The target is a PRC-barrel domain-containing protein from Streptosporangiaceae, and the sequence here may be just one of its domains. Its binding site is a mostly helical surface, with hydrophobic patches bordered by charged side chains.

Target sequence: MLPGRVLDVSALIDIAVAKTEYSRSIAAMCLFRGGGICIPATGLAAVLSISPISTQVELFELVTTPGVKIDDFTHGKVGEIAEILDGSRDITAGHVVWCARSTKWPILTDRGGELVQYDQHITIDPLP

Starting minibinder, 64 residues: MKKKITKEELLDMYPDLSDDFHSSFSKALDDVLDDDGYIEVSEEQLERLEKAFKLVEKIEKRNR

Computed backbone of the complex, before any changes:
Amino acid sequence: MLPGRVLDVSALIDIAVAKTEYSRSIAAMCLFRGGGICIPATGLAAVLSISPISTQVELFELVTTPGVKIDDFTHGKVGEIAEILDGSRDITAGHVVWCARSTKWPILTDRGGELVQYDQHITIDPLP
Amino acid sequence: MKKKITKEELLDMYPDLSDDFHSSFSKALDDVLDDDGYIEVSEEQLERLEKAFKLVEKIEKRNR
Repeated sequence: MLPGRVLDVSALIDIAVAKTEYSRSIAAMCLFRGGGICIPATGLAAVLSISPISTQVELFELVTTPGVKIDDFTHGKVGEIAEILDGSRDITAGHVVWCARSTKWPILTDRGGELVQYDQHITIDPLP
Repeated sequence: MKKKITKEELLDMYPDLSDDFHSSFSKALDDVLDDDGYIEVSEEQLERLEKAFKLVEKIEKRNR
């Protein structure tokens, strides 16, 4: 079984607007033979807030696909995410790194260089 | 029940997806081939693949 993926905000957008075939291909493979897809709820909220309705429809179809899970931003995680952030206000970065620690899956993202600064042990799957 | 299919057989089940997607997914499939060049799939895995490809097809059509 291949590893799943944690989707950062850039990957959500890339998939929803068909920006690259890579993101759709990796997502399909994760659902087919991988461990699944993890979407941090904070990143999903951030993307929805700036997206036109057509993109929101694609995102809702993605998140309702079997094998896709939304990771909620719950009380039990806030201390660890705050430690990850270490003074940063970028909540979506902290949450996506937390998800990568929890699943041990690579993060699909265009900001891997930034994310590894929060935790050097996470694995990045870079968007082209 | 599990069965074996080739990459070509799998991709030909979904001919309406873009050539770029087919090329990219074909590369990813190389990581799951057995020694004889087949992909071993269960009925559940085929159902997941169908749903994933239908999602991709909808996204590609809406963004053409």

The binder's second helix lies against target Ser25 and Met29, while its third runs from target Phe32 past Arg24 toward Ala18. All structures and effects on binding here are computed from a model's assessment of the interface, and none is measured. Each design edits the current lead, the best binder so far, which at first is the starting sequence.

The first design changes valine 41 to methionine, glutamine 45 to tyrosine, leucine 49 to isoleucine and alanine 52 to phenylalanine. The alanine touches target Ala28 and Leu31, and the others surround Phe32. It scores far below the current lead. Binder Phe52 also reaches target Ala27 and Leu62, but binder Arg48 loses its hydrogen bond to the Phe32 backbone. Added bulk may displace the helix.

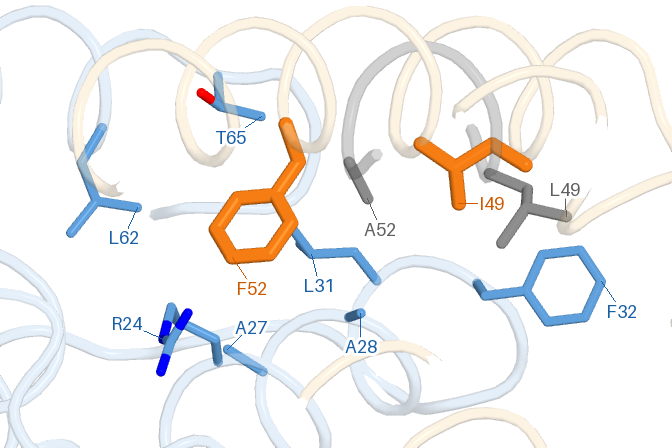
Alanine 52 to phenylalanine and leucine 49 to isoleucine, with old side chains gray, new ones orange, and target residues including Leu31 and Phe32 blue. Throughout, dashed lines are the polar contacts of just the one model drawn; a bond that most other predictions lack is treated as absent in the text.

Next come lysine 51 to tyrosine, valine 56 to aspartate, glutamate 60 to aspartate and arginine 62 to tyrosine. The lysine meets target Pro66, the valine and glutamate meet Arg24, and the arginine pairs with Glu58 and Glu61. The combination is predicted to be severely damaging. No reliable bound arrangement emerges, perhaps because the aspartates cover target Arg24 poorly.

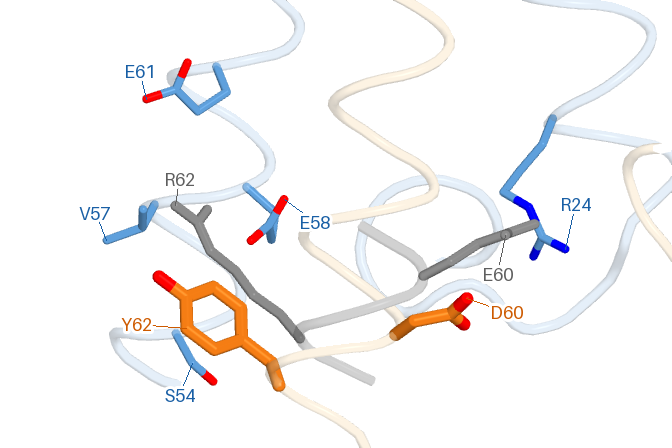
Arginine 62 to tyrosine and glutamate 60 to aspartate, near target Arg24, Glu58 and Glu61.

Another design combines phenylalanine 21 to tyrosine, valine 32 to alanine, alanine 52 to isoleucine and glutamate 60 to aspartate. Between them, the originals touch target Leu2, Arg24, Ser25, Ala28 and Leu31. It is expected to be a much weaker binder. Its placement is uncertain, though isoleucine could crowd the space that alanine fits.

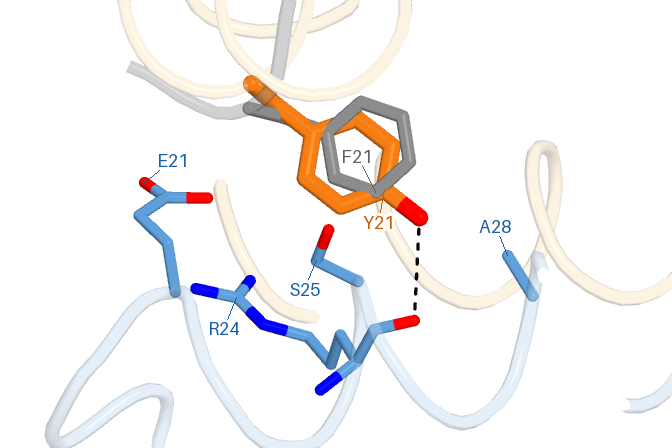
Phenylalanine 21 to tyrosine, beside target Arg24 and Ser25.

Serine 24 to asparagine, glutamine 45 to aspartate and leucine 55 to isoleucine alter, respectively, a hydrogen bond to target Ser25, packing against Phe32 and Arg33, and packing against Glu61 and Leu62. This design scores far lower and cannot be positioned with confidence. Asparagine may not reproduce serine's bonding geometry.

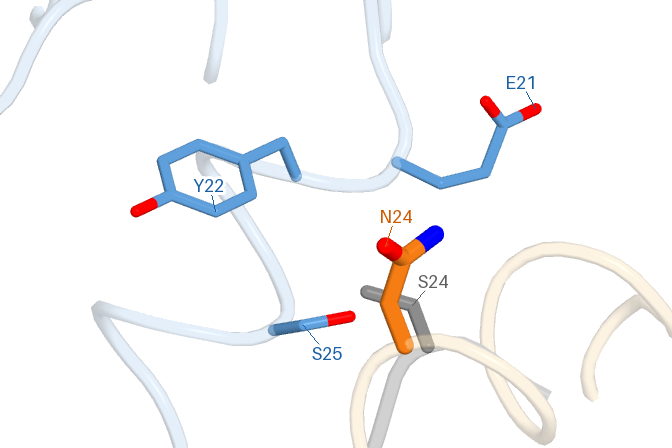
Serine 24 to asparagine, with target Glu21, Tyr22 and Ser25.

Phenylalanine 21 to tryptophan and glutamate 60 to serine replace partners of target Arg24, while arginine 62 to tyrosine replaces a partner of Glu58 and Glu61. A much weaker binder is expected. The model settles on no clear complex, plausibly because Arg24 faces a bulkier ring and loses its countercharge.

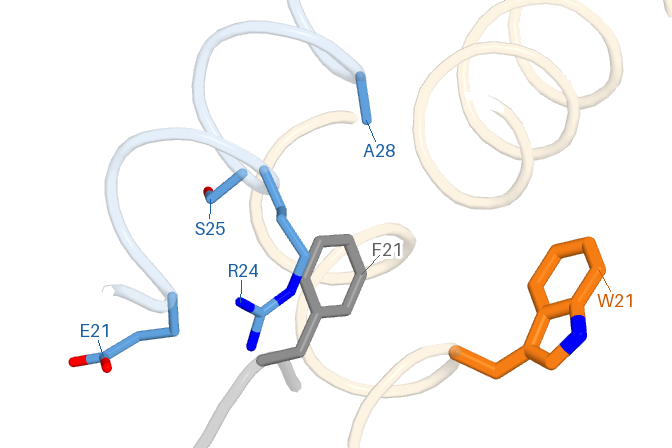
Phenylalanine 21 to tryptophan, overlaid on the current lead's pose near target Arg24 and Ser25.

The next edits are phenylalanine 21 to histidine, arginine 48 to leucine, alanine 52 to glycine and isoleucine 59 to methionine. The arginine hydrogen-bonds to the backbone of target Leu31 and Phe32, and the others pack around Arg24, Ala28 and Ile15. The design scores far below the current lead, with its contacts unresolved. Leucine cannot make those bonds, and glycine may loosen the helix.

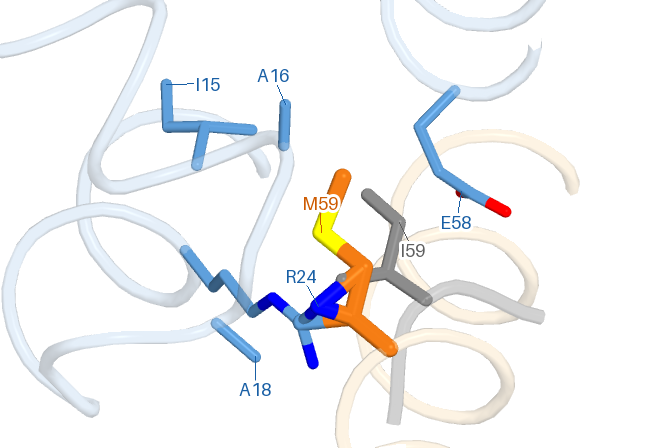
Isoleucine 59 to methionine, near target Ile15 and Ala18.

Phenylalanine 21 to valine, leucine 49 to glutamate and leucine 55 to arginine change side chains resting on target Arg24, Phe32 and Leu62, respectively. Together they are predicted to be highly damaging. No dependable pose results, and burying charges against hydrophobic surface is a likely cost.

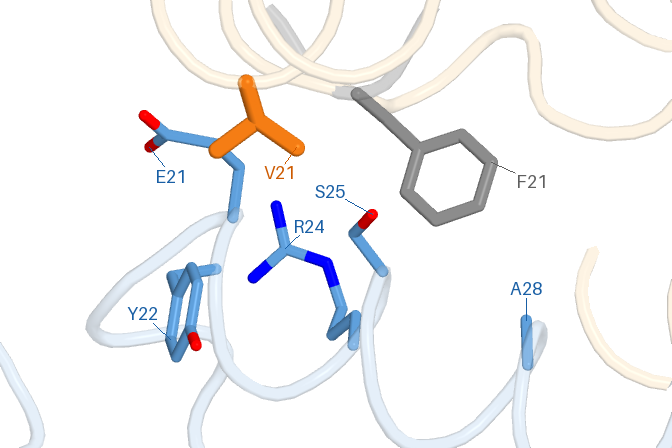
Phenylalanine 21 to valine, placed on the current lead's pose beside target Arg24 and Ser25.

Aspartate 20 to serine, isoleucine 59 to tryptophan and arginine 62 to lysine follow. The aspartate sits by like-charged target Glu21, the isoleucine against Ile15 and Ala18, and the arginine against Glu58 and Glu61. This design scores far lower. Binder Ser20 still touches Glu21, and Trp59 spreads across target Ile15, Arg24, Glu58 and Leu62, hydrogen-bonding to Glu58. However, binder Lys62 finds no lasting partner, and binder Leu29, Lys51 and Val56 lose packing. The large ring may gain its contacts at the expense of the overall fit.

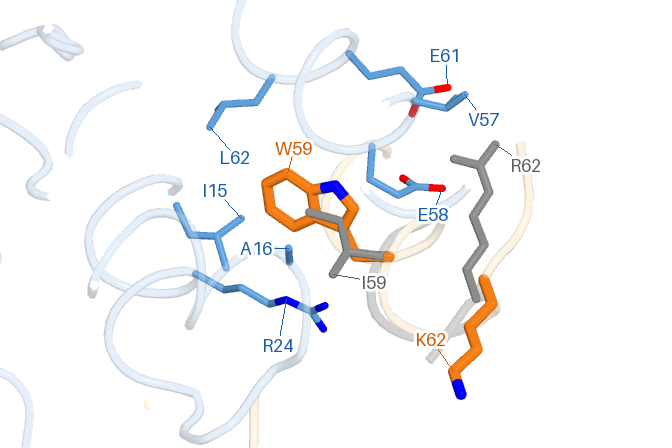
Isoleucine 59 to tryptophan and arginine 62 to lysine, among target Ile15, Arg24, Glu58 and Glu61.

Isoleucine 59 to tryptophan returns with aspartate 20 to glutamine, serine 24 to asparagine and glutamine 45 to aspartate, at positions facing target Ile15, Glu21, Ser25 and Arg33. The result is expected to be a far weaker binder. Its geometry is too uncertain for contacts to explain why.

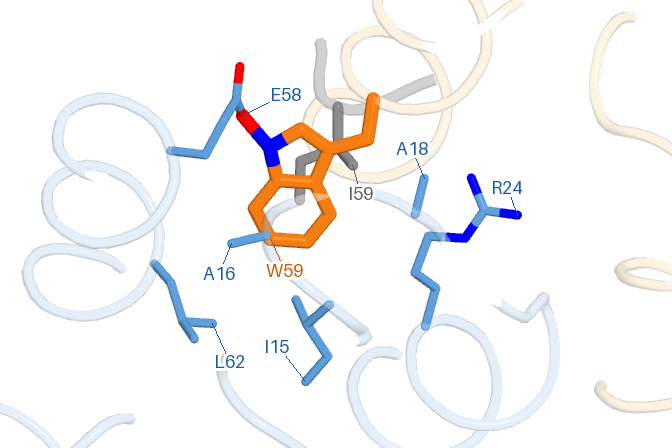
Isoleucine 59 to tryptophan, with target Ile15, Ala18 and Leu62.

Another set comprises serine 24 to glutamate, leucine 29 to tryptophan, lysine 51 to arginine and glutamate 60 to lysine. The originals contact target Ser25, Met29, Phe32, Pro66 and Arg24. The predicted damage is large, and no convincing complex forms. Turning the salt bridge with Arg24 into a repulsion probably contributes.

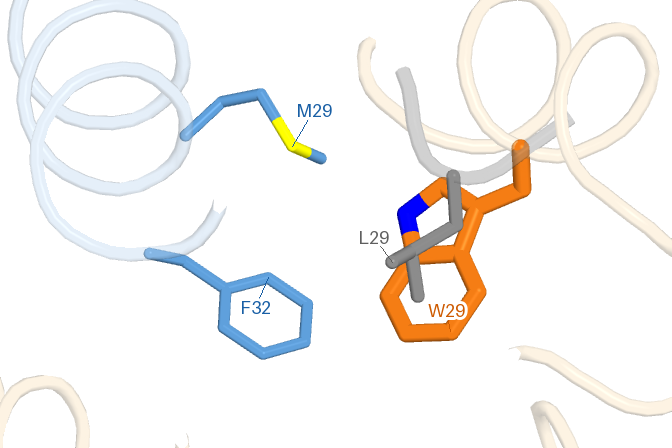
Leucine 29 to tryptophan, superimposed on the current lead's pose by target Met29 and Phe32.

Aspartate 20 to histidine changes a neighbor of target Glu21, while glutamine 45 to isoleucine and leucine 49 to tyrosine change neighbors of Phe32. This design scores far below the current lead. The pose is unreliable, but tyrosine may be too large for the leucine's place.

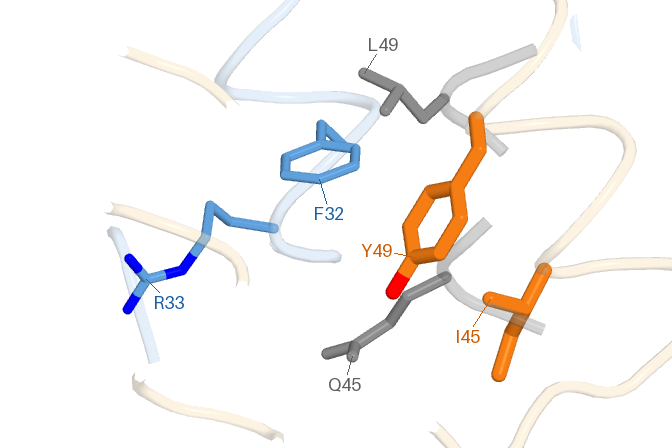
Leucine 49 to tyrosine and glutamine 45 to isoleucine, beside target Phe32 and Arg33.

Glutamine 45 to methionine and leucine 49 to phenylalanine again vary the contacts with target Phe32, joined by isoleucine 59 to threonine at Ile15 and Ala18. Binding is predicted to be much weaker, with no well-defined placement. Hydrophobicity may not suffice around Phe32, or threonine may be too polar for its patch.

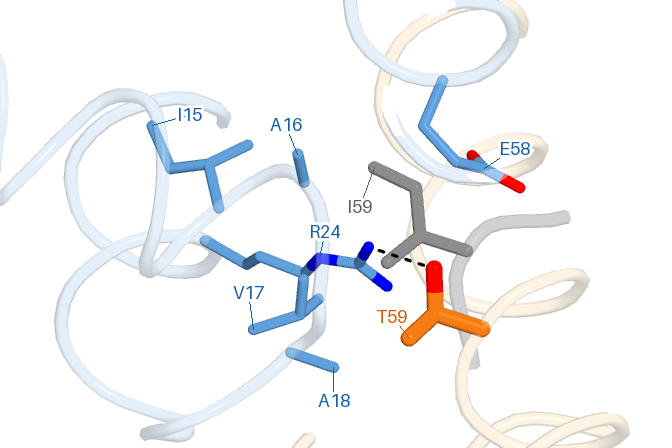
Isoleucine 59 to threonine, near target Ile15, Val17 and Ala18.

Leucine 10 to glutamine, leucine 55 to glutamine and isoleucine 59 to valine affect packing against target Phe32, Leu62 and Ile15. The design scores far lower, and its orientation is unclear. Each edit removes hydrophobic surface, which could weaken several patches at once.

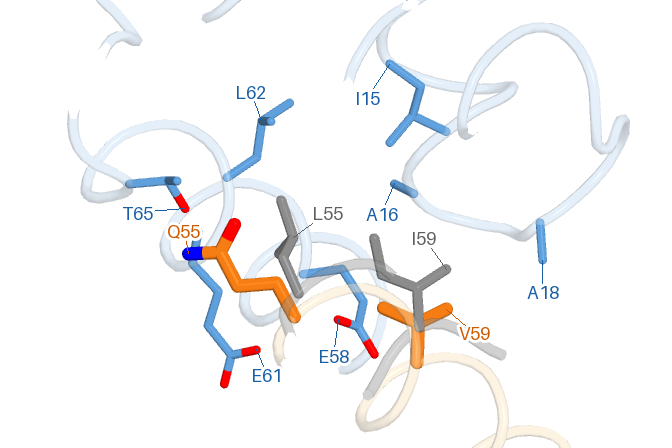
Isoleucine 59 to valine and leucine 55 to glutamine, overlaid on the current lead's pose near target Ile15 and Leu62.

Then come aspartate 20 to leucine, phenylalanine 21 to valine, phenylalanine 25 to tryptophan and lysine 51 to isoleucine. The lysine touches target Pro66, and the rest line the target helix from Glu21 to Met29. These edits are predicted to be very damaging. No trustworthy contacts emerge, though resizing both phenylalanines may spoil the fit between helices.

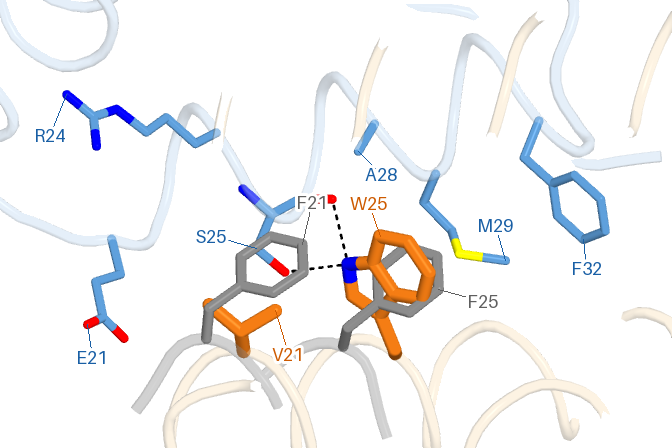
Phenylalanine 25 to tryptophan and phenylalanine 21 to valine, with target Ser25, Ala28 and Met29.

Glutamine 45 to tryptophan, arginine 48 to tyrosine and asparagine 63 to valine come next. The glutamine lies against target Phe32 and Arg33, while the others hydrogen-bond to the target backbone at Leu31, Phe32 and Ala16. A far weaker binder is expected. It has no settled position, possibly because backbone anchors are lost toward both ends of the helix.

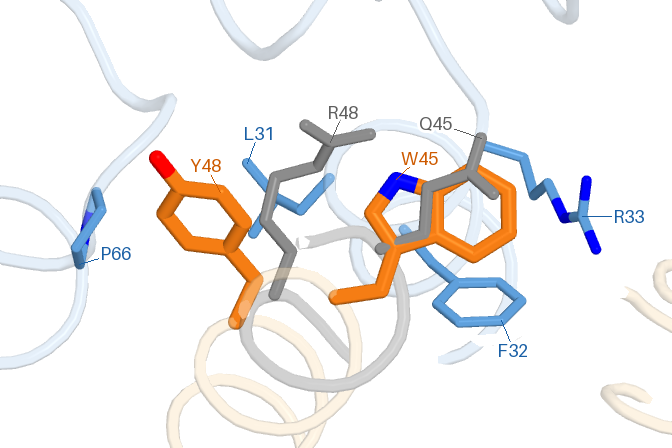
Arginine 48 to tyrosine and glutamine 45 to tryptophan, near target Leu31, Phe32 and Arg33.

Serine 18 to asparagine accompanies phenylalanine 21 to tyrosine, arginine 48 to glutamate and arginine 62 to aspartate. The serine only grazes target Arg24, the phenylalanine rests on it, and the arginines engage the Leu31 and Phe32 backbone and Glu58 and Glu61, respectively. The design scores far lower, without a credible pose. Acidic side chains probably suit neither backbone carbonyls nor glutamates.

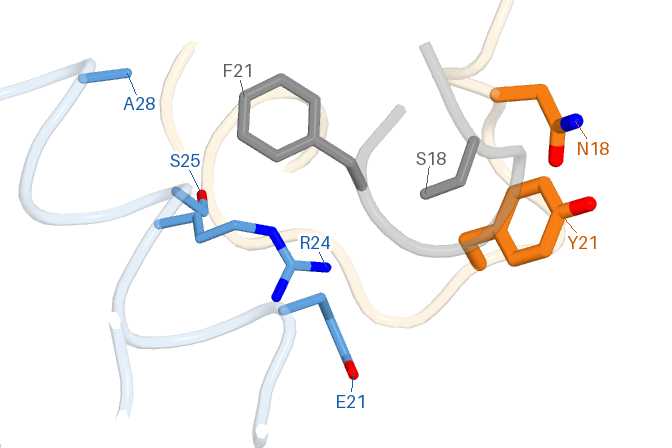
Phenylalanine 21 to tyrosine and serine 18 to asparagine, placed on the current lead's pose near target Glu21 and Arg24.

The next design makes alanine 28 to leucine, leucine 33 to alanine and glutamine 45 to glutamate. The alanine touches target Met29, the leucine has no consistent target partner, and the glutamine meets Phe32 and Arg33. It scores above the current lead and replaces it, carrying all three edits forward. Binder Leu28 spans target Ser25, Ile26 and Met29, and binder Glu45 keeps Phe32 while forming a salt bridge with Arg33. Binder Ala33 stays off the target, and binder Leu29 loses Phe32. Fuller packing and charge pairing probably help, although neither is isolated. The aspartate tried earlier at 45 may have been too short, or outweighed by its companion edits.

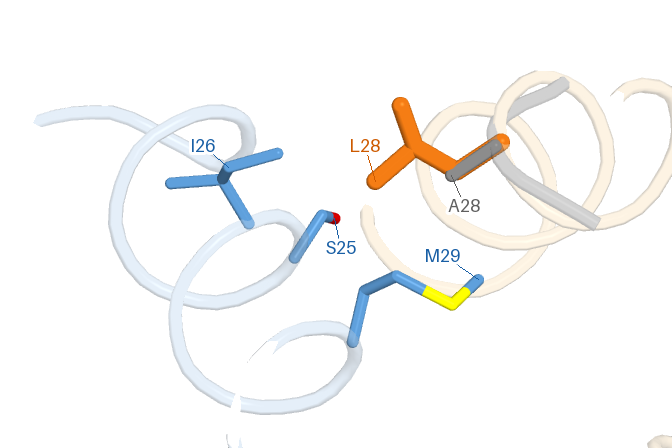
Alanine 28 to leucine, against target Ser25, Ile26 and Met29.

Serine 24 to tyrosine, leucine 28 to asparagine and arginine 48 to isoleucine then alter the hydrogen bond to target Ser25, the newly added packing, and the bonds to the Leu31 and Phe32 backbone. The set is predicted to be strongly damaging. Binder Tyr24 covers target Glu21, Tyr22 and Ser25, but binder Asn28 retains only Met29, and binder Ile48 merely touches Leu31. Lost side-chain hydrogen bonds and leucine packing likely outweigh the contacts gained nearby.

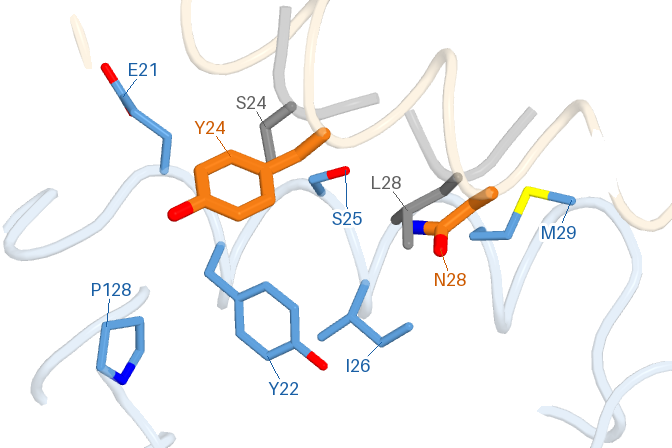
Leucine 28 to asparagine and serine 24 to tyrosine, with target Tyr22, Ser25 and Met29.

Glutamate 47 to lysine, lysine 51 to isoleucine, lysine 58 to arginine and arginine 62 to serine are made together. Binder Glu47 has no stable target contact, Lys51 touches target Pro66, Lys58 pairs with target Glu61, and Arg62 pairs with target Glu58 and Glu61. This design is expected to be a stronger binder and becomes the current lead. Binder Arg58 now forms a salt bridge with target Glu58 and lies against Glu61, while binder Ser62 hydrogen-bonds to Glu58. Binder Ile51 keeps Pro66, Lys47 remains unengaged, and Phe21 gains target Ala28. Arg58 may take over the charge pairing, a compensation that earlier replacements at 62 lacked.

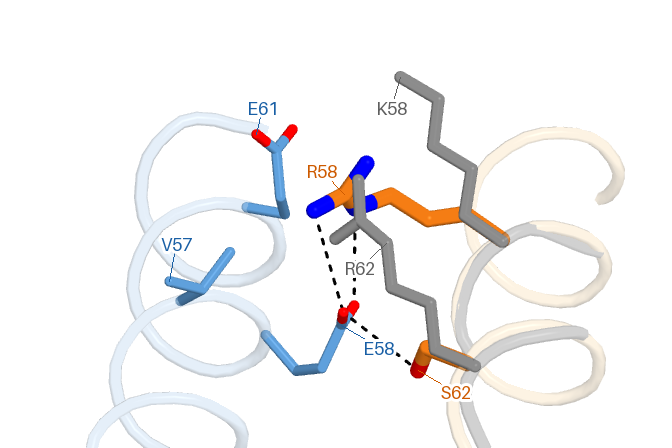
Arginine 62 to serine and lysine 58 to arginine, beside target Val57, Glu58 and Glu61.

That design is the best overall and scores far above the start. It carries Leu28, Ala33, Glu45, Lys47, Ile51, Arg58 and Ser62.

Final sequence: MKKKITKEELLDMYPDLSDDFHSSFSKLLDDVADDDGYIEVSEEELKRLEIAFKLVERIEKSNR

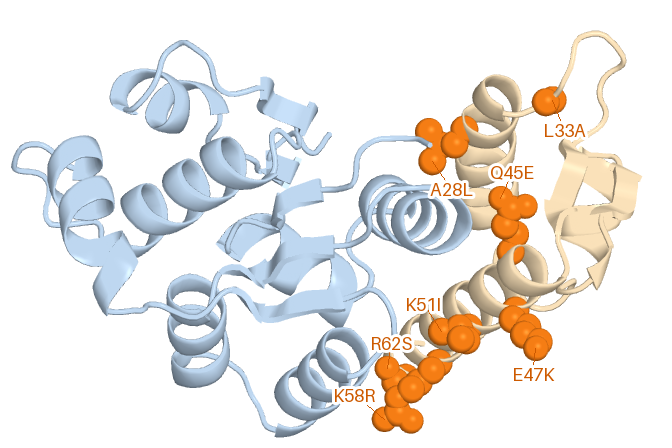
The final complex, with the target pale blue, the binder pale orange, and side chains that differ from the start as orange spheres.

Because edits always come in groups, preferences at single positions are inferences. The predictions favor a closely fitted hydrophobic center: binder Phe21, Phe25 and Leu28 along target Arg24 to Met29, and binder Leu10, Val41 and Leu49 around target Phe32. They also favor keeping the binder's small Ala52 against target Ala28 and Leu31, Leu55 against target Leu62, and Ile59 against target Ile15 and Ala18.

Around that center, they favor matched polar partners: glutamates at binder 45 and 60 for target Arg33 and Arg24, and binder Arg58 with Ser62 for target Glu58 and Glu61. Binder Ser24 supplies a hydrogen bond to target Ser25, while binder Arg48 and Asn63 hold the target backbone. The predictions disfavor designs that put large rings at binder 49, 52 or 59, replace binder Phe21, bring polar or charged groups into the hydrophobic contacts, or remove a polar anchor without providing another.